Q: Which surface of the target does this minibinder cover?

A: It covers a patch of helices and loops on a tail protein from Thalassospira, where hydrophobic side chains lie among charged ones. All structures and binding effects here come from computation, not measurement.

Q: The target sequence is: MALKSPLPYGTDKTLDKITVRRPLSGDLRGVKLTQLAELDTNVLFILLPRITMPAINESHVQQLDARDALAIMQEISVNFFTE

The 86-residue binder starts as: SKSEKELIKVRKKLRKKGRKKLKKILKKLGIYKEFKKTPKAGEFLENLYKKDPKKYKKFARSLRDLMLPQAKIMNKALDIIEKANQ

Here is the predicted structure of the unmutated complex.
């Protein structure tokens, strides 16, 4: 998915897109159902290092634009719980 | 700013509504007791899938339907705030 605000990645790169795969039950370790129901974007600090390509860490997640964080939450909700 | 404070109020209201809707879904599907025993999402979903795949599918769809409207409302709120700040 394309990022509205490209992320700094490493020392001299930026990411303008990332791929978010479907989380498996193991990827949800440490996540509560209430956090998903609340759209608590704090879950992204747990999930995104596990399910993004290229992998992003907590520092990258902290720099996400609010719209990109919401778009990622939508991506997770649309495609990952119906299968 | 005033716009940021309004956004915080919208997030708080949606968060409370989301918790209430989740409880309603869990009760409707008869799995609220299991949720209370296993509030961690991964374990709960894995157990539900193994025990009753049809009920898992219904729950997963209901959770998606709970989350999508909230995300859309937040995006619209951000659009309004951004346009107002231009």
């Amino acid at each position: 998915m394309a990022l509205k605000s490209p992320l700094p990645y490493g020392t001299d790169k930026t990411l303008d897109k990332i791929t978010v795969r479907r989380p498996l039950s193991g990827d949800l370790r440490g996540v509560k159902l209430t956090q998903l129901a609340e759209l608590d974007t704090n879950v992204l600090f747990i999930l995104l290092p596990r399910i993004t390509m290229p992998a992003i860490n907590e520092s990258h997640v902290q720099q996400l634009d609010a719209r990109d964080a919401l778009a990622i939450m939508q991506e997770i909700s649309v495609n990952f719980f119906t299968e | 700013s005033k716009s940021e404070k309004e956004l915080i109020k919208v997030r708080k209201k949606l968060r409370k509504k989301g918790r209430k809707k989740l409880k309603k879904i869990l009760k409707k599907l008869g799995i609220y007791k299991e949720f209370k025993k296993t509030p961690k999402a991964g374990e709960f979903l894995e157990n539900l899938y193994k025990k009753d795949p049809k009920k898992y599918k219904k729950f997963a769809r209901s959770l998606r339907d709970l989350m999508l409207p909230q995300a859309k409302i937040m995006n619209k709120a951000l659009d309004i705030i951004e346009k107002a700040n231009q």

Each candidate alters the working design, the best so far. What does L66A+N75A do?

A: The modelled interaction gets weaker. In binder helix 4, L66 rests against target A37 and N75 hydrogen-bonds to target Q74. The alanines lose both contacts, probably for lack of reach and a polar group.

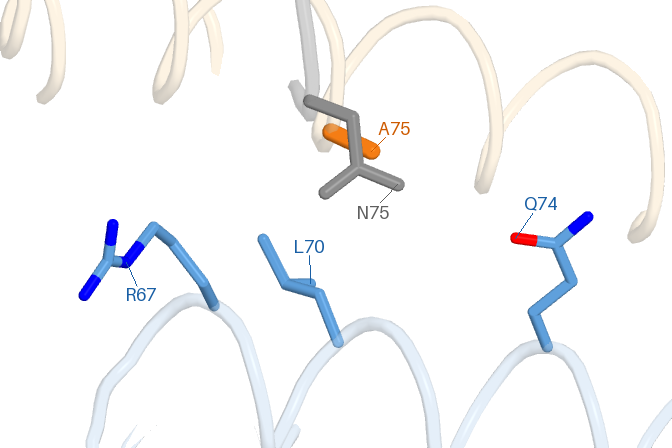
N75A near target R67, L70 and Q74, with the old side chain gray, the new one orange and target residues blue. Each close-up shows one of several predicted models, with close polar atoms joined by dashes; the text follows the consensus of the predictions, so the two can differ.

Q: What about L22F+F35A+M67L?

A: Predicted binding is much weaker. Originally, binder L22 and F35 cover target L33 and T34, while M67 meets target L36, L39 and S77. The candidate cannot be placed reliably, so its contacts are unknown.

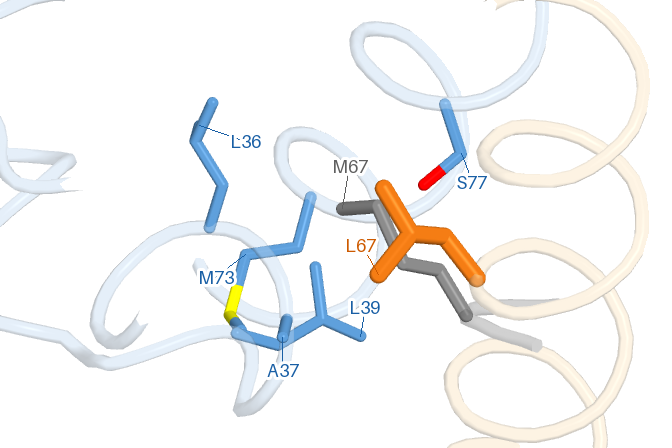
M67L beside target L36, L39 and S77.

Q: And P39R+D79E?

A: This pair weakens the modelled interaction. The binder loop loses P39's backbone hydrogen bond to target L33. E79 keeps the negative charge but not the salt bridge to target R67, suggesting that geometry matters too.

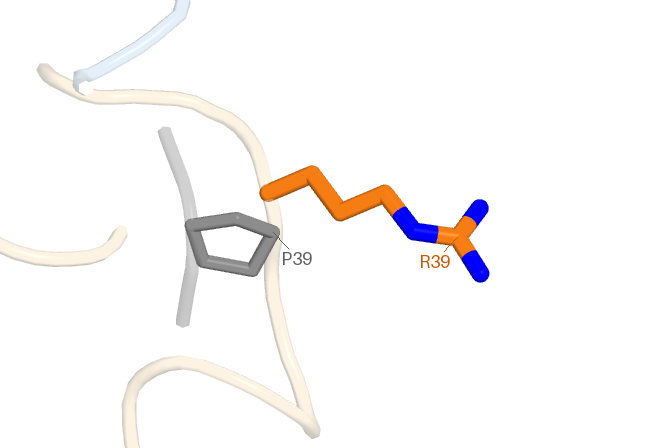
P39R in the binder.

Q: How does R11M+A41L+A60M fare?

A: It comes out far weaker in the model, with no dependable placement. Binder R11 only grazes the target and A60 touches target F81, but A41, in helix 3, nestles against target V31, K32 and L33. Leucine may crowd that spot, though its effect is not isolated.

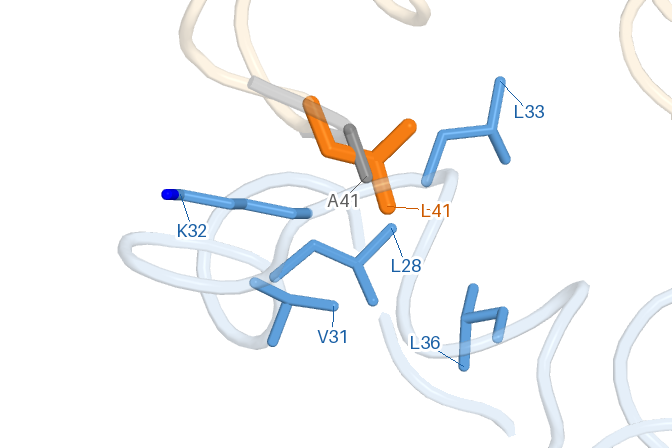
A41L beside target V31, K32 and L33.

Q: What happens with L63F+D79E?

A: The modelled interaction becomes much weaker, and the binding arrangement is uncertain. Binder L63 lies just within reach of target L33 and L36, where a ring might not fit. D79E may again disturb the bridge to target R67.

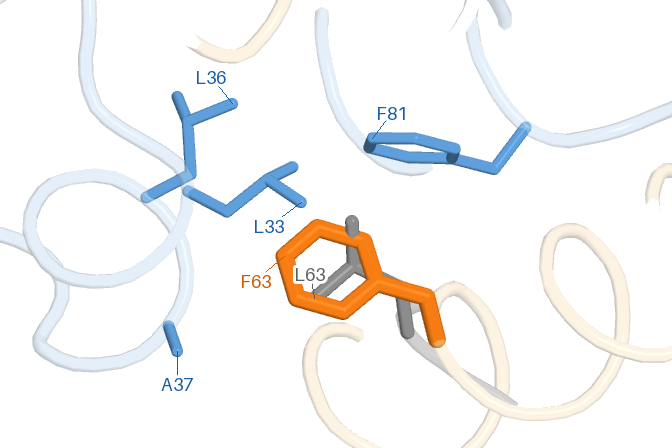
L63F near target L33, L36, A37 and F81.

Q: And with F35M+Q70R+A71D?

A: Expected binding weakens. M35, in binder helix 2, only brushes target L33, R70 loses glutamine's hydrogen bond to the target A37 backbone, and D71 leaves target Q74. Binder D79 also loses its bridge to target R67, although binder I81 gains contact there.

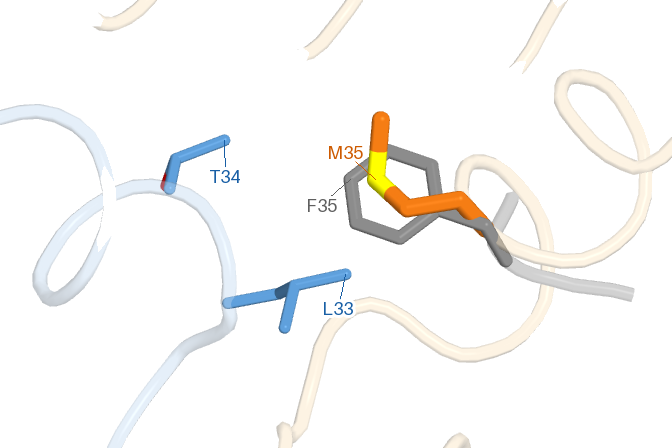
F35M beside target L33 and T34.

Q: What does L22T+A41V+N75Q give?

A: A far weaker modelled interaction, so the starting sequence remains the working design. The substitutions alter two residues touching target L33 and one hydrogen-bonding to target Q74. Without a trustworthy structure, the cause stays open.

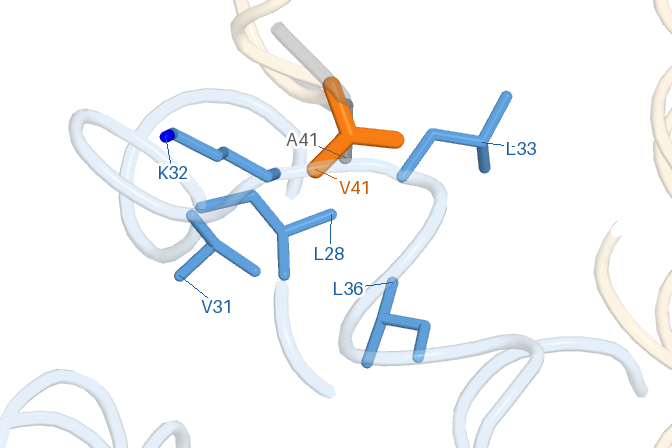
A41V near target V31, K32 and L33.

Q: How about A60K+L78Y?

A: The modelled interaction gets stronger, and both helix 4 substitutions enter the working design. Where alanine touches only target F81, K60 also reaches target F80 and hydrogen-bonds to its backbone, a plausible use of lysine's long stem and polar tip. Y78 keeps leucine's packing against target A66, R67 and L70, though a hydrogen bond to R67 goes. Binder K57 gains contact with target E83. Neither substitution can be credited alone.

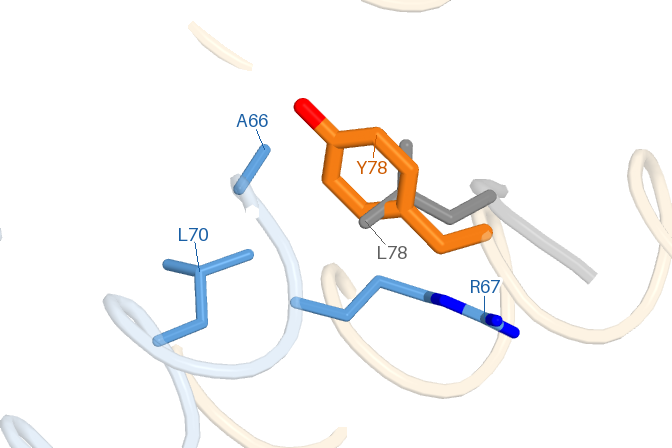
L78Y beside target A66, R67 and L70.

Q: What follows from L22W+L68Q+E82I?

A: Predicted binding weakens sharply. W22 loses target T34, Q68 largely gives up leucine's packing against target Q74 and V78, and uncharged I82 cannot keep the salt bridge to target R67.

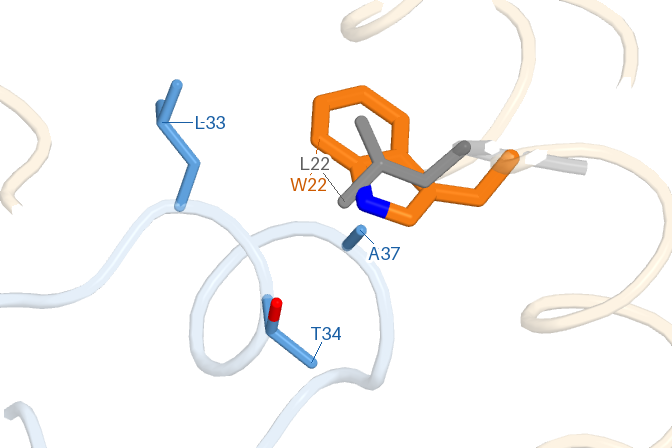
L22W beside target L33, T34 and A37.

Q: And from R19Q+K40D?

A: These strengthen the modelled interaction and are carried forward. In helix 1, Q19 trades a salt bridge with target E38 for a hydrogen bond. In the loop, K40 scarcely meets the target, whereas D40 lies against target R29 and hydrogen-bonds to the target G30 backbone. Binder G42 gains a backbone hydrogen bond to target L28, and binder E46 a salt bridge to target R29. The charge reversal may help this region approach that arginine.

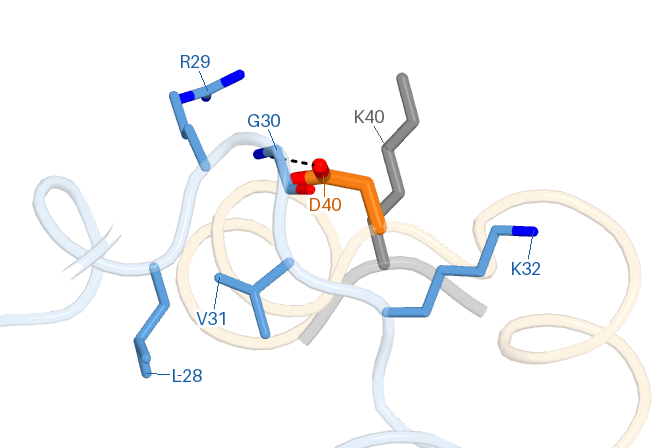
K40D near target L28, R29 and G30.

Q: What is the effect of G42S+M67F+Y78F?

A: The computed interaction is much weaker. S42 swaps glycine's backbone bond with target L28 for a hydrogen bond to target S25. F67 gains target A37 and F81 but loses L39, and F78 loses target L70. Hydrogen bonds to the target backbone at L33 and A37 also disappear, suggesting that added bulk shifts the binder.

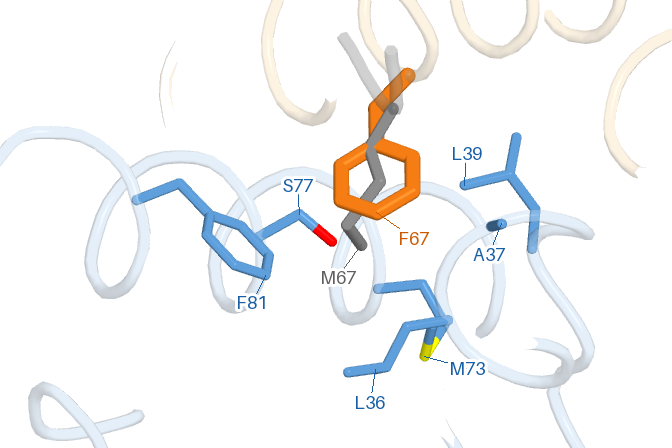
M67F among target L36, A37, L39, S77 and F81.

Q: What about L45Y+F59L?

A: Binding is predicted to weaken. Binder position 45 moves from target F80 to L28 and L33, while the smaller L59 no longer reaches target L33. Binder P39 loses its backbone bond there too.

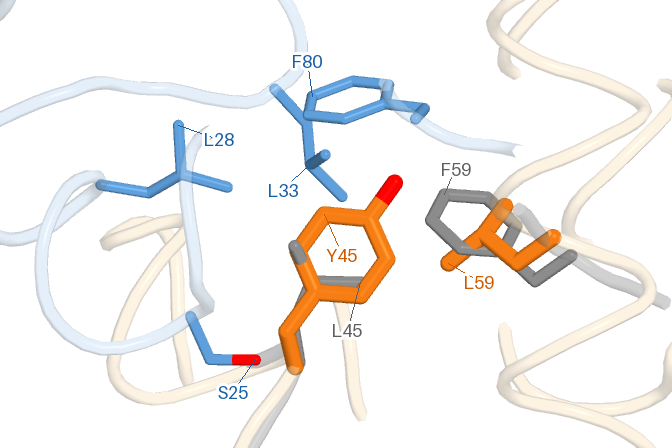
L45Y+F59L near target L28, L33 and F80.

Q: And L22I+A41V?

A: The modelled interaction gets weaker. V41 keeps its backbone bond to target V31 and touches more of the target, but binder I22 and F35 lose target T34, and binder F44 loses target L33. The branched replacements may displace their neighbours.

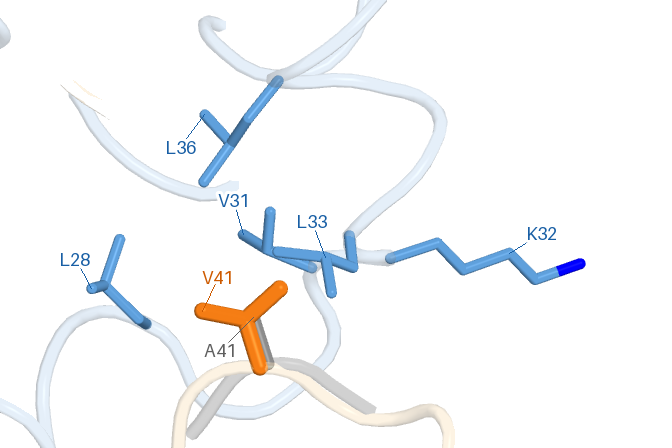
A41V among target L28, V31, K32, L33 and L36.

Q: How does R15K+Q70N+A71I compare?

A: It gives a stronger modelled interaction and becomes the working design. K15 stays against target E38, and the shorter N70 loses the hydrogen bond to target A37. I71 extends alanine's contact with target Q74 to L39, L70 and M73. Elsewhere, binder Y56 gains a hydrogen bond to target S25, while binder P39 and N75 lose theirs. Filling a hydrophobic patch may outweigh those losses, though A71I never appears alone.

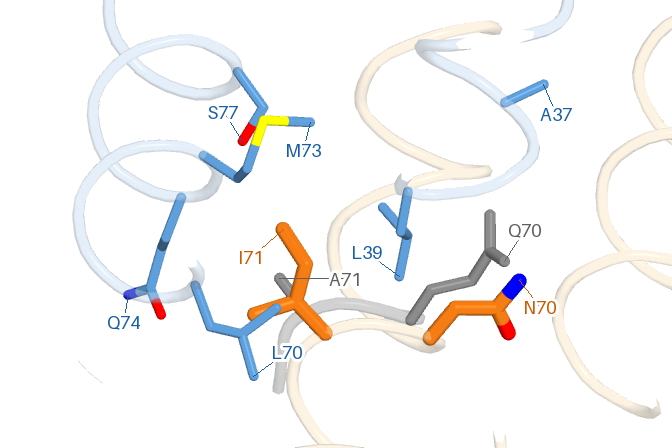
A71I+Q70N near target A37, L39, L70, M73 and Q74.

Q: What does P39G+Y49R do?

A: The modelled interaction is essentially unchanged, so the working design stays. Before and after, binder position 39 only skims the target and position 49 makes no lasting contact. Binder E46 loses its bridge to target R29 without evident net cost.

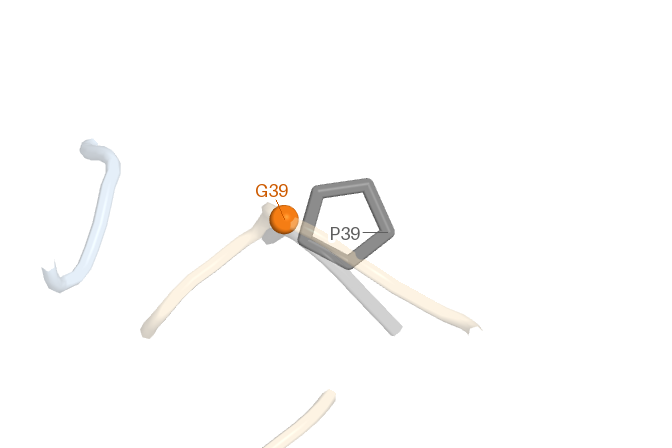
P39G in the binder.

Q: And K15Y+R61M?

A: The prediction is a weaker interaction. Y15 still lies against target E38, and M61, like arginine, only grazes target F81. The contacts do not explain the decline.

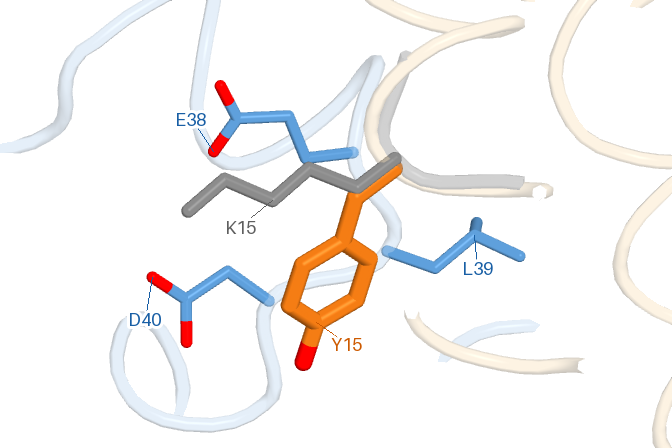
K15Y near target E38, L39 and D40.

Q: Which design is best overall?

A: The one carrying R15K+R19Q+K40D+A60K+Q70N+A71I+L78Y, whose modelled interaction is far stronger than the starting design's.

Its sequence is: SKSEKELIKVRKKLKKKGQKKLKKILKKLGIYKEFKKTPDAGEFLENLYKKDPKKYKKFKRSLRDLMLPNIKIMNKAYDIIEKANQ

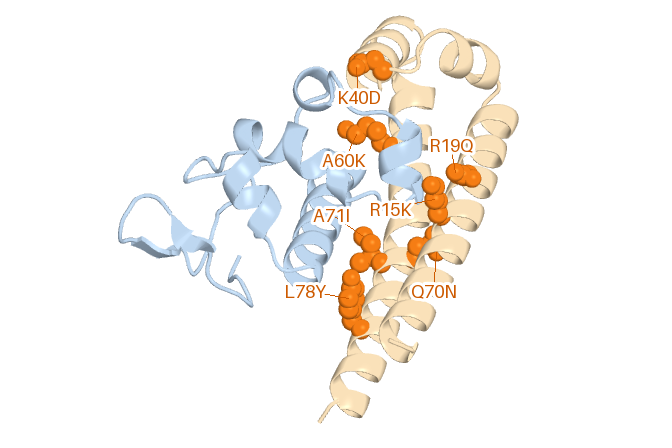
The final complex, with the target pale blue, the binder pale orange and side chains that differ from the start as orange spheres.

Q: What does this target want from a binder?

A: The predictions favor a closely fitted hydrophobic centre. Binder L22, F35, A41, F44 and F59 surround target L33, while L66, flexible M67, aliphatic I71 and aromatic Y78 cover the surface from target A37 across to L70.

Around it, they favor polar partners: binder Q19 for target E38, binder D40 and K60 for the target backbone at G30 and F80, and acidic binder D79 and E82 for target R67.

Because substitutions come in groups, individual preferences are inferences. Still, the predictions favor keeping binder A41 and G42 small, and disfavor replacing L22, trimming the rings at 35 and 59, adding rings at 63 and 67, or breaking the salt bridges to target R67.